# Substitutions in a minibinder against a Riflebacteria chemotaxis protein

The surface covered by the binder was a patch of strands and neighbouring loops, with both hydrophobic and charged side chains, on a chemotaxis protein from unclassified Candidatus Riflebacteria. The 67-residue minibinder met it mainly with its first two helices and nearby loops.

Target sequence, possibly a single domain of the protein: MIEKNKPLSIVKNESEQAILKARAQALAKEPEKIVPASELLEIITFRLGGETYGIESVYVREVYPLRDFTPLPGVPAFILGIINVRGQILSIVNLKVFFKLPGKGLGDLNKVIILHNNLMKFGLLADEIVGTASVLLSTLQLSLPTITGVGREFMKGITAENLIILDGDKLLNERKMIVHEEIAFTASK

Starting binder sequence: SLPRYRDPTDEEFEEIVEVIREALGGLDEDKIRLILSLYYYDGIPPKSEDPALFDVFDEAIEEVLSR

The two are predicted to dock like this:
């Protein structure tokens, strides 16, 4: 009776050691396959003035369909007006006016991209939401932006696929985006 | 009833967010809100290796909007 399959037991022990070693090697290789998070941008993509733009999702709270909005007197032309999103009064910025892009009026697919940081919140008017993308920061081309003048300072760069990446931090820190509370309160009545 | 039957009210949207937040446990509310808004209003599905994530969103939408 061959109850002495110790070679199989020994082989199984060696096989278990090999499996554990392979798992350890796989864990050690994980850092080599991972692109550093600081170099990878997660992007919301949208249409604006015939081009496709992107903004990092870390600056985006949500996307809201454009319904009724309240125009404001006495504000810069690039402020479309205000909306109420679940009790929050937000201004809507028309980047086509701000960047002096070619523009039509409002369409049926318009969305408001609600930007936010710790101090500021406002909406960007988009012609249409396209989707999402992941972009390596190191691959952005900085030297030949298609946007001239005012818009250039708000760009992070352009991808090889001609996706124009906006700088959400600079947009959120732009003082021209501020609408005084008194104006917004009066118009919301 | 289908998840995209109609647009939610603001109250219904927040209720859907809460149902998803309870079901997932680990995803923060701001991320849920962004994913839900892209999914429901724009037809852009959640990016995930796990298809069961879609079921959580669809079930929450149907639960709230079928009332």
């Amino acid at each position: 009776m061959i109850e002495k399959n110790k070679p199989l037991s020994i082989v199984k022990n060696e096989s278990e050691q090999a499996i554990l070693k392979a798992r350890a090697q796989a864990l050690a290789k994980e850092p080599e396959k991972i692109v550093p998070a600081s170099e990878l941008l997660e992007i919301i993509t949208f249409r604006l003035g015939g081009e496709t733009y992107g903004i990092e999702s870390v600056y985006v709270r949500e996307v809201y369909p454009l319904r009724d909005f309240t125009p404001l007197p006495g504000v810069p032309a690039f402020i479309l007006g205000i909306i109420n999103v679940r009790g929050q009064i937000l201004s809507i910025v028309n980047l086509k006016v701000f960047f002096k892009l070619p523009g039509k009026g409002l369409g049926d697919l318009n969305k408001v991209i609600i930007l936010h940081n710790n101090l500021m919140k406002f909406g960007l008017l988009a012609d249409e939401i396209v989707g999402t993308a992941s972009v390596l920061l190191s691959t952005l081309q900085l030297s030949l932006p298609t946007i001239t003048g005012v818009g250039r300072e708000f760009m992070k760069g352009i991808t090889a696929e001609n996706l124009i990446i906006l700088d959400g931090d600079k947009l959120l820190n732009e003082r021209k985006m501020i609408v005084h509370e008194e104006i917004a309160f009066t118009a919301s009545k | 009833s289908l998840p995209r039957y109609r647009d939610p009210t603001d109250e219904e949207f927040e209720e859907i967010v809460e149902v998803i937040r309870e079901a997932l446990g680990g995803l923060d509310e701001d991320k849920i809100r962004l994913i839900l808004s892209l999914y429901y209003y724009d037809g852009i599905p959640p990016k995930s290796e796990d298809p069961a994530l879609f079921d959580v969103f669809d079930e929450a939408i149907e639960e709230v909007l079928s009332r």

All structures and binding effects here were computed, not measured in a laboratory. Each variant was compared with the working design, the best sequence up to that point. Target residues are labelled as such, and all others belong to the binder.

## Glu14 to Ala, Asp30 to Leu, Ile44 to Val

Alanine in place of Glu14, leucine in place of Asp30 and valine in place of Ile44 were predicted to weaken binding greatly. No reliable complex emerged. Glu14, in the first helix, had formed a salt bridge with target Arg86, while Asp30 had grazed target Arg61 and His116, and Ile44 had rested on target Gly131. Losing the salt bridge was a plausible cause, but was not tested alone.

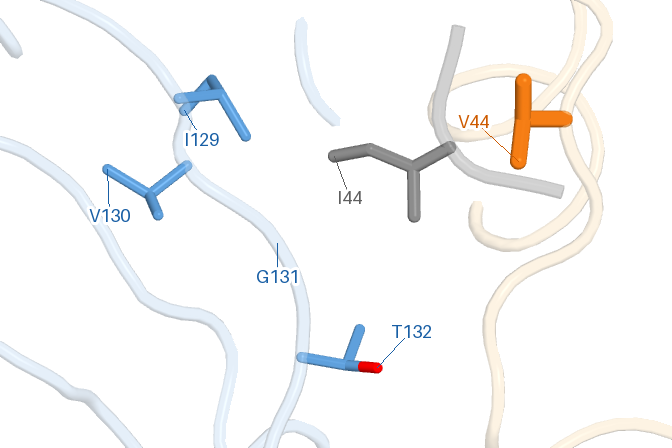
Valine in place of Ile44 near target Ile129, Gly131 and Thr132, with the old side chain gray, the new one orange and target residues blue. Throughout, dashed lines are the polar contacts of just the one model drawn; the text counts only contacts that most of the models share.

## Leu34 to Met, Ser37 to Asp, Leu38 to Ile

For methionine in place of Leu34, aspartate in place of Ser37 and isoleucine in place of Leu38, the computed result was a large loss. The variant could not be placed with confidence. These second-helix residues had together covered target Ile44 and Val60 through Val63, so the combination probably disturbed a close fit.

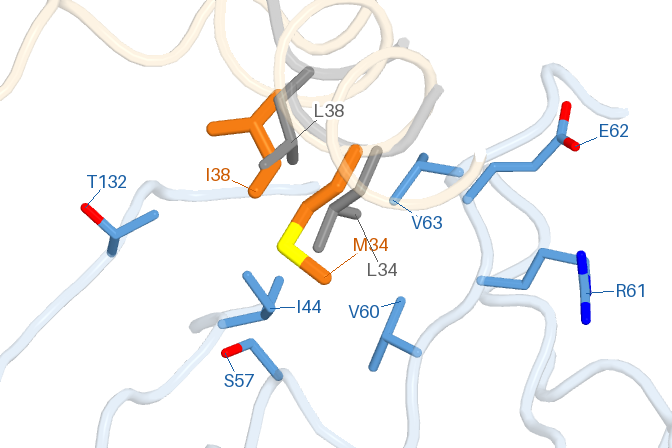
Methionine in place of Leu34 and isoleucine in place of Leu38, with target Ile44 and Val60 through Val63.

## Leu38 to Lys

Given lysine in place of Leu38, expected binding was sharply diminished. Leucine had nestled against target Ile44 and Val63, whereas the variant had no dependable binding arrangement. Burying a charge among these hydrophobic side chains was probably too costly.

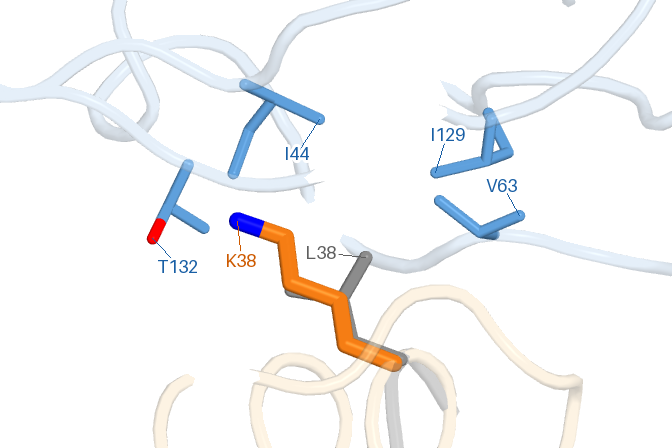
Lysine in place of Leu38, near target Ile44, Val63, Ile129 and Thr132.

## Tyr41 to Ile

The call for isoleucine in place of Tyr41 was that predicted binding went down. The second-helix tyrosine had lain against target Pro65, a good partner for an aromatic ring. Isoleucine instead touched target Val63, Lys111 and Ile129, and the salt bridges from Asp7 to target Arg67 and from Asp42 to target Lys111 disappeared. The new packing apparently did not compensate.

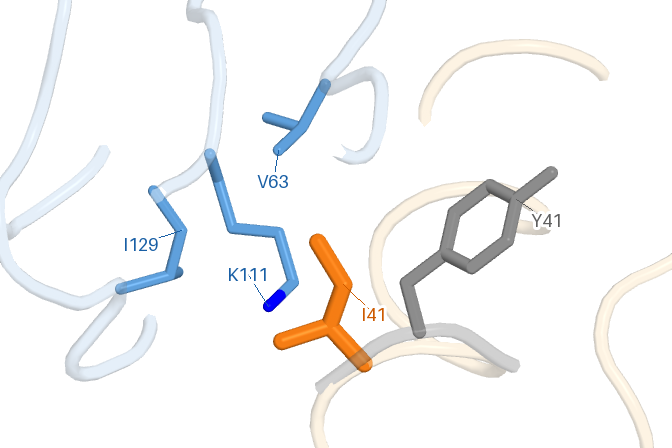
Isoleucine in place of Tyr41, with target Val63, Lys111 and Ile129.

## Ser37 to Ala

Alanine in place of Ser37 was worth a look, because it severely impaired modelled binding. Serine had sat against target Val63 and hydrogen-bonded to its backbone. With only the hydroxyl removed, no credible complex was found, suggesting that this bond anchored the second helix to the target strand.

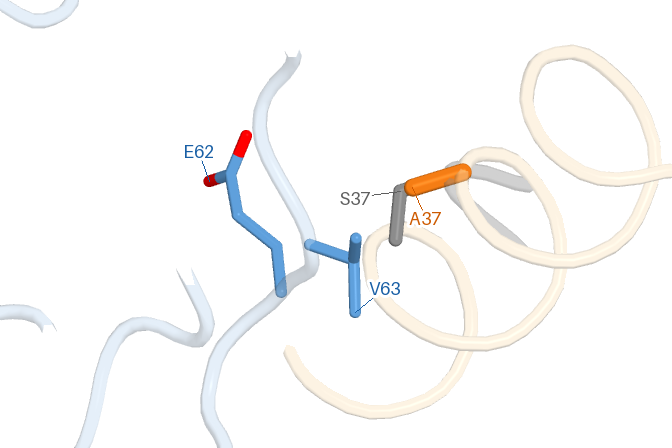
Alanine in place of Ser37, beside target Glu62 and Val63.

## Lys47 to Met

Methionine in place of Lys47 left predicted binding about as it was. This loop position traded a hydrogen bond to target Ser134 for packing against target Thr132. The two contacts may have been of similar value, or both minor. The substitution was not kept.

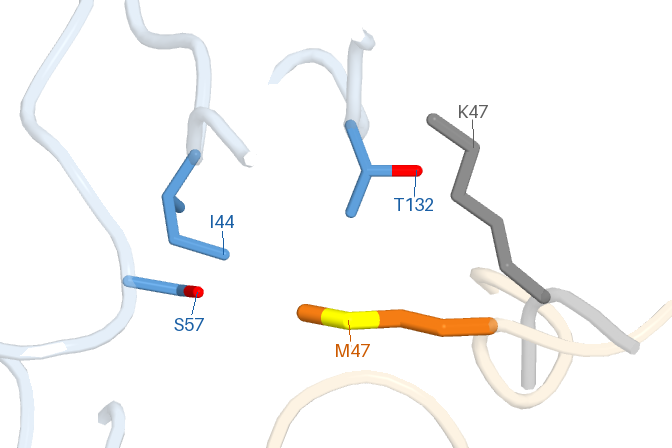
Methionine in place of Lys47, with target Ile44, Ser57 and Thr132.

## Asp10 to Glu, Leu38 to Val

With glutamate in place of Asp10 and valine in place of Leu38, the computed result was a loss relative to the working design. Asp10, in the first helix, had hydrogen-bonded to target Tyr64 and the backbone of target Arg86. The longer glutamate instead formed salt bridges with target Arg61 and Arg86, while the smaller valine kept target Val63 but no longer reached target Ile44. The binder shifted, and Glu14 lost its hold on target Arg86. Either substitution could have been responsible.

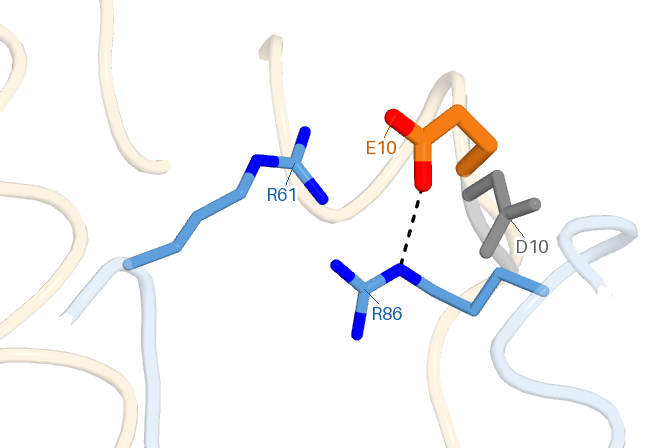
Glutamate in place of Asp10, with target Arg61 and Arg86.

## Asp30 to Glu, Arg33 to Tyr

Given glutamate in place of Asp30 and tyrosine in place of Arg33, expected binding improved. Arg33 had put a positive charge close to target Arg86, whereas tyrosine packed against that residue and target Glu62. As the binder shifted, Glu30 reached beyond aspartate's glancing contacts to pair with target Arg61 and lean on target His116. Relief of repulsion and longer reach could both have helped. This variant became the working design.

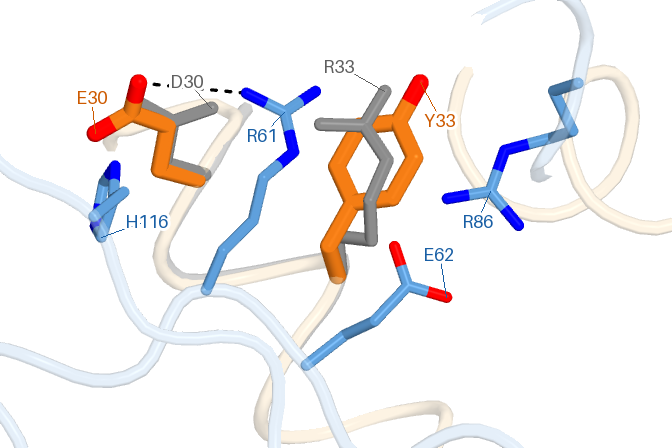
Tyrosine in place of Arg33 and glutamate in place of Asp30, with target Arg61, Glu62, Arg86 and His116.

## Asp42 to Glu

The call for glutamate in place of Asp42 was that predicted binding went up. This second-helix position kept its salt bridge with target Lys111 and its contact with target Ile129, and now also packed along the lysine. The extra methylene seemed to improve the fit, although the binder moved, parting Asp10 from target Tyr64 and Leu38 from target Ile44. Glu42 was carried forward.

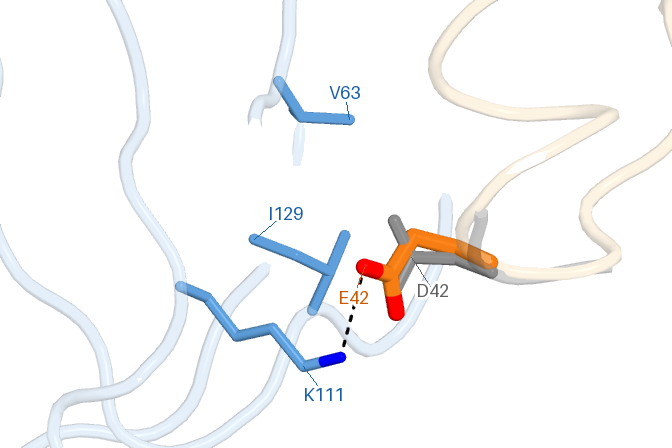
Glutamate in place of Asp42, with target Val63, Lys111 and Ile129.

## Glu30 to Ile

Isoleucine in place of Glu30 was of interest because it hardly moved modelled binding. In the working design, Glu30 no longer paired with target Arg61 and simply rested on target His116. Isoleucine did likewise despite a shift of the binder, suggesting that the charge was dispensable. Glutamate stayed.

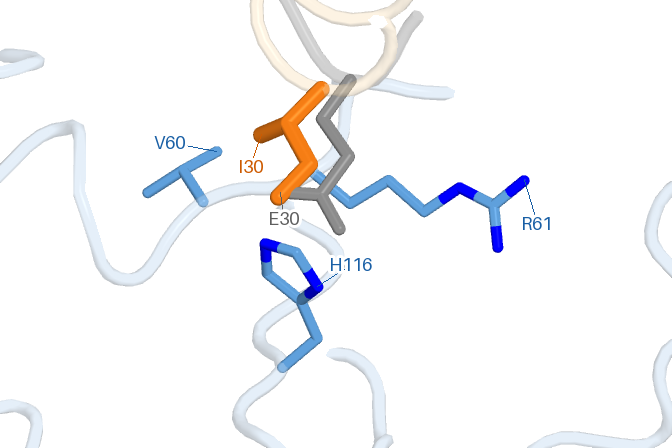
Isoleucine in place of Glu30, near target Val60, Arg61 and His116.

## Lys31 to Arg, Tyr33 to Arg, Glu63 to Arg

Arginine in place of each of Lys31, Tyr33 and Glu63 was predicted to weaken binding. Arg31 gained a salt bridge with target Glu42, and Arg63, in the third helix, gained a hydrogen bond to the backbone of target Lys6. However, Arg33 exchanged tyrosine's packing on target Arg61, Glu62 and Arg86 for renewed repulsion with the last of these, and Glu30 left target His116. The repulsion was the likeliest cause, though it was not isolated.

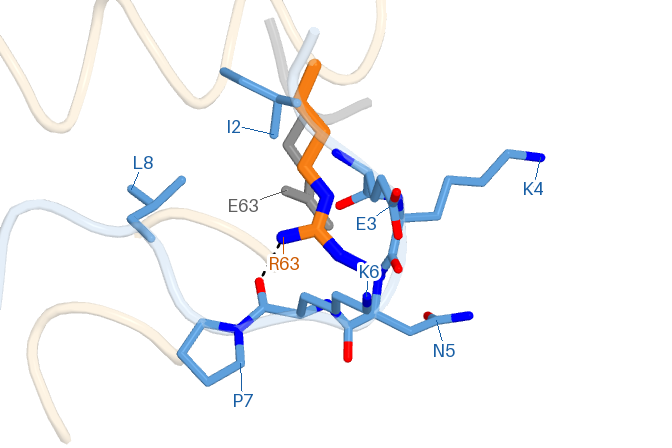
Arginine in place of Glu63, beside target Ile2 through Leu8.

## Gly25 to Pro, Lys31 to Arg, Lys47 to Ala

For proline in place of Gly25, arginine in place of Lys31 and alanine in place of Lys47, the computed result was a gain. Arg31, in the second helix, formed a salt bridge with target Glu42 that lysine had not made. The loop residues Pro25 and Ala47 only brushed target Gln25 and Thr132, respectively. The binder resettled, bringing Ile44 onto target Ile129 and letting Ser48 hydrogen-bond to target Glu42. This comparison could not divide the credit, and all three substitutions entered the working design.

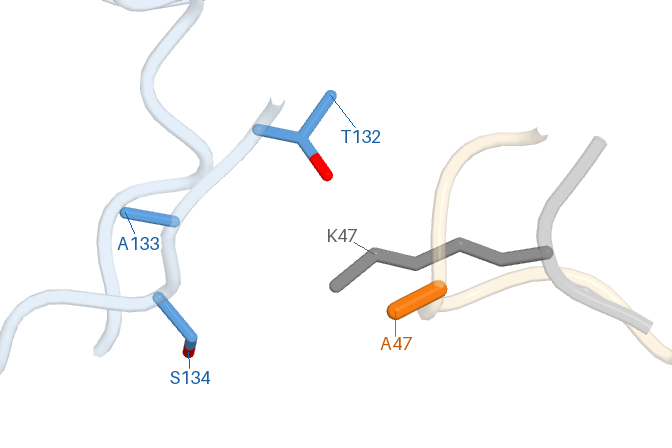
Alanine in place of Lys47, near target Thr132, Ala133 and Ser134.

## Arg31 to Gln

Given glutamine in place of Arg31, expected binding was diminished. The neutral, shorter side chain lost the salt bridge with target Glu42 and found no lasting partner. The binder moved, and the recently gained contacts of Ile44 and Ser48 went too. This supported a real contribution from arginine to the preceding predicted gain.

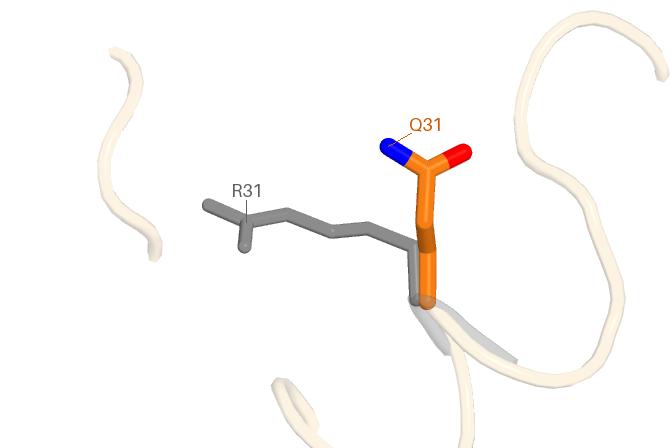
Glutamine in place of Arg31, with no target residue near enough to be drawn.

## Glu30 to Asp, Ser37 to Val

The call for aspartate in place of Glu30 and valine in place of Ser37 was that predicted binding fell steeply. No trustworthy complex remained to inspect. Aspartate had been tolerated in the starting design, so suspicion fell on valine, which, like alanine, lacked a hydroxyl for the backbone of target Val63.

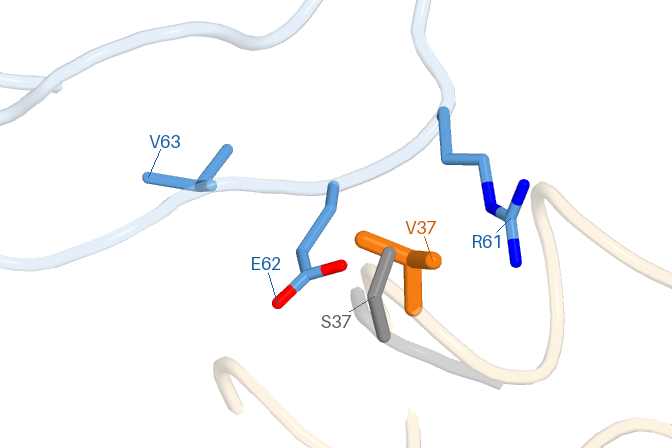
Valine in place of Ser37, beside target Arg61, Glu62 and Val63.

## Glu15 to Trp, Leu38 to Ile, Ala52 to Leu

Tryptophan in place of Glu15, isoleucine in place of Leu38 and leucine in place of Ala52 merited a look, because they impaired modelled binding. Positions 15 and 52 had no stable target contact before or after. Leu38 had regained target Ile44 in the working design, but isoleucine reached only target Val63, as valine had. Glu30 and Ile44 also lost packing, and Glu49 approached the like-charged target Glu42. Branching near the backbone may have suited position 38 poorly, although indirect effects of the other substitutions remained possible.

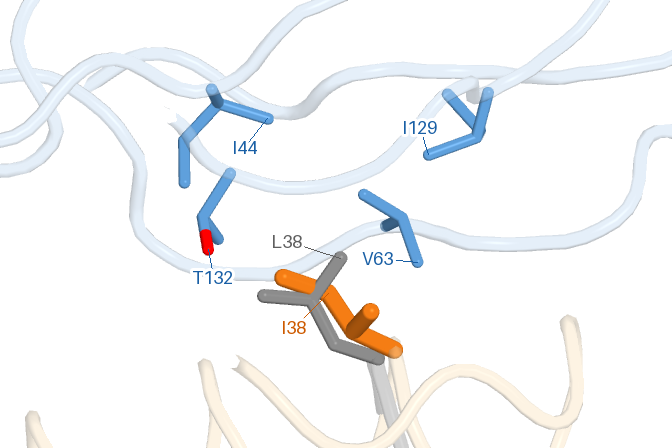
Isoleucine in place of Leu38, with target Ile44, Val63, Ile129 and Thr132.

## Glu42 to Ala

Alanine in place of the binder's Glu42 was predicted to weaken binding. It still touched target Ile129 but lost both the salt bridge and the packing with target Lys111. Contacts made by Glu30, Ile44 and Ser48 also lapsed. Together with the aspartate comparison, this suggested that both charge and length mattered here.

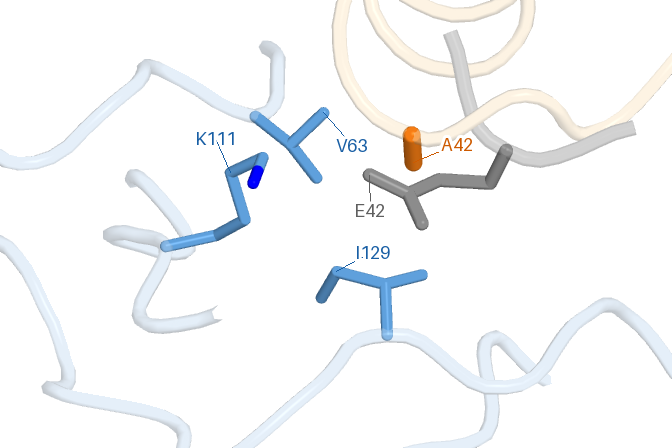
Alanine in place of binder Glu42, near target Val63, Lys111 and Ile129.

## Leu34 to Asp, Ser37 to Arg

With aspartate in place of Leu34 and arginine in place of Ser37, the computed result was a large loss. The binder found no convincing position. Leu34 had packed on target Val60 and made a backbone-to-backbone hydrogen bond with target Arg61. Aspartate offered a charge to that hydrophobic contact, and arginine was probably too bulky for serine's site against target Val63. Either might have sufficed.

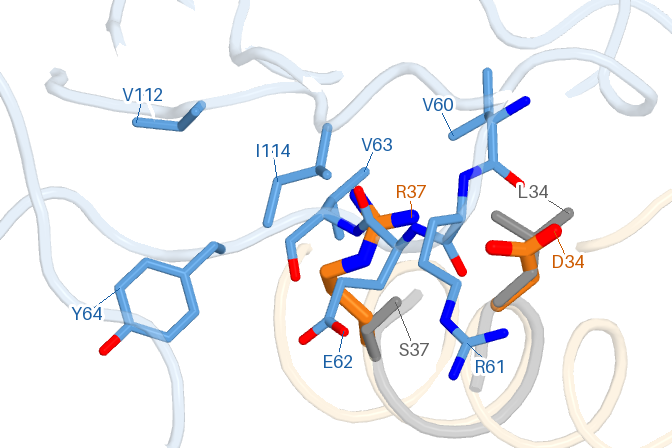
Arginine in place of Ser37 and aspartate in place of Leu34, with target Val60 through Tyr64, Val112 and Ile114.

## Pro3 to Arg

Given arginine in place of Pro3, expected binding was essentially unaltered. Neither residue made a persistent target contact from this N-terminal loop, which probably explained the indifference. Proline was retained.

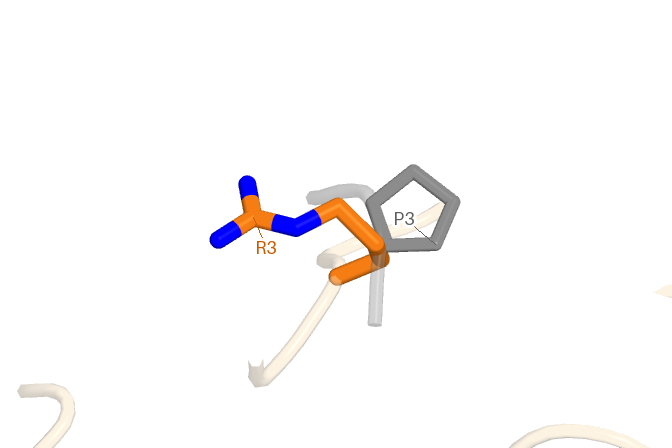
Arginine in place of Pro3, with no target residue within drawing range.

## The final design and what the target wants

The best design overall carried Pro25, Glu30, Arg31, Tyr33, Glu42 and Ala47, and was predicted to bind far better than the start, with a confidently modelled interface.

Final binder sequence: SLPRYRDPTDEEFEEIVEVIREALPGLDEERIYLILSLYYYEGIPPASEDPALFDVFDEAIEEVLSR

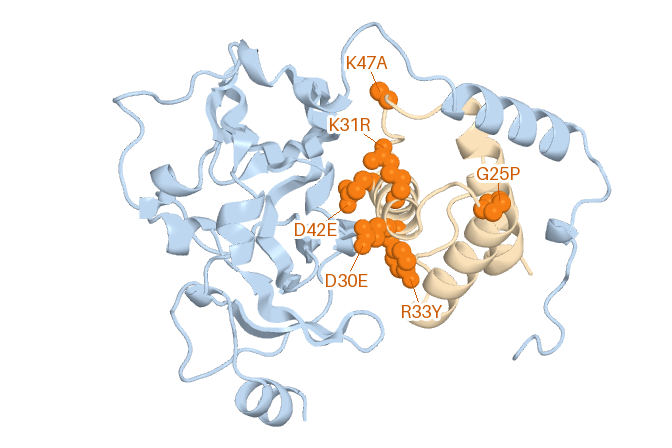
The whole final complex, with the target pale blue, the binder pale orange and side chains that differ from the start as orange spheres.

The predictions favored a second helix fitted closely to target Val60 through Pro65. They called for serine at 37 to hydrogen-bond to the backbone of target Val63, leucine at 38 for target Ile44 and Val63, and tyrosine at 41 for target Pro65. Leucine at 34 covered target Val60, though it was never changed alone.

Around this core, the predictions favored arginine at 31 for target Glu42 and glutamate at 42 for target Lys111. Target Arg86 was held by Asp10, Phe13, Glu14 and Tyr33, an acidic and aromatic setting whose members were not tested singly. Positions 3, 30 and 47 tolerated the single substitutions tried.

The predictions argued against removing the Ser37 hydroxyl, putting lysine at 38 or isoleucine at 41, and neutralizing position 31 or 42. Less directly, they disfavored valine or isoleucine at 38 and a positive charge at 33. New salt bridges did not ensure a predicted gain when established contacts were lost alongside them.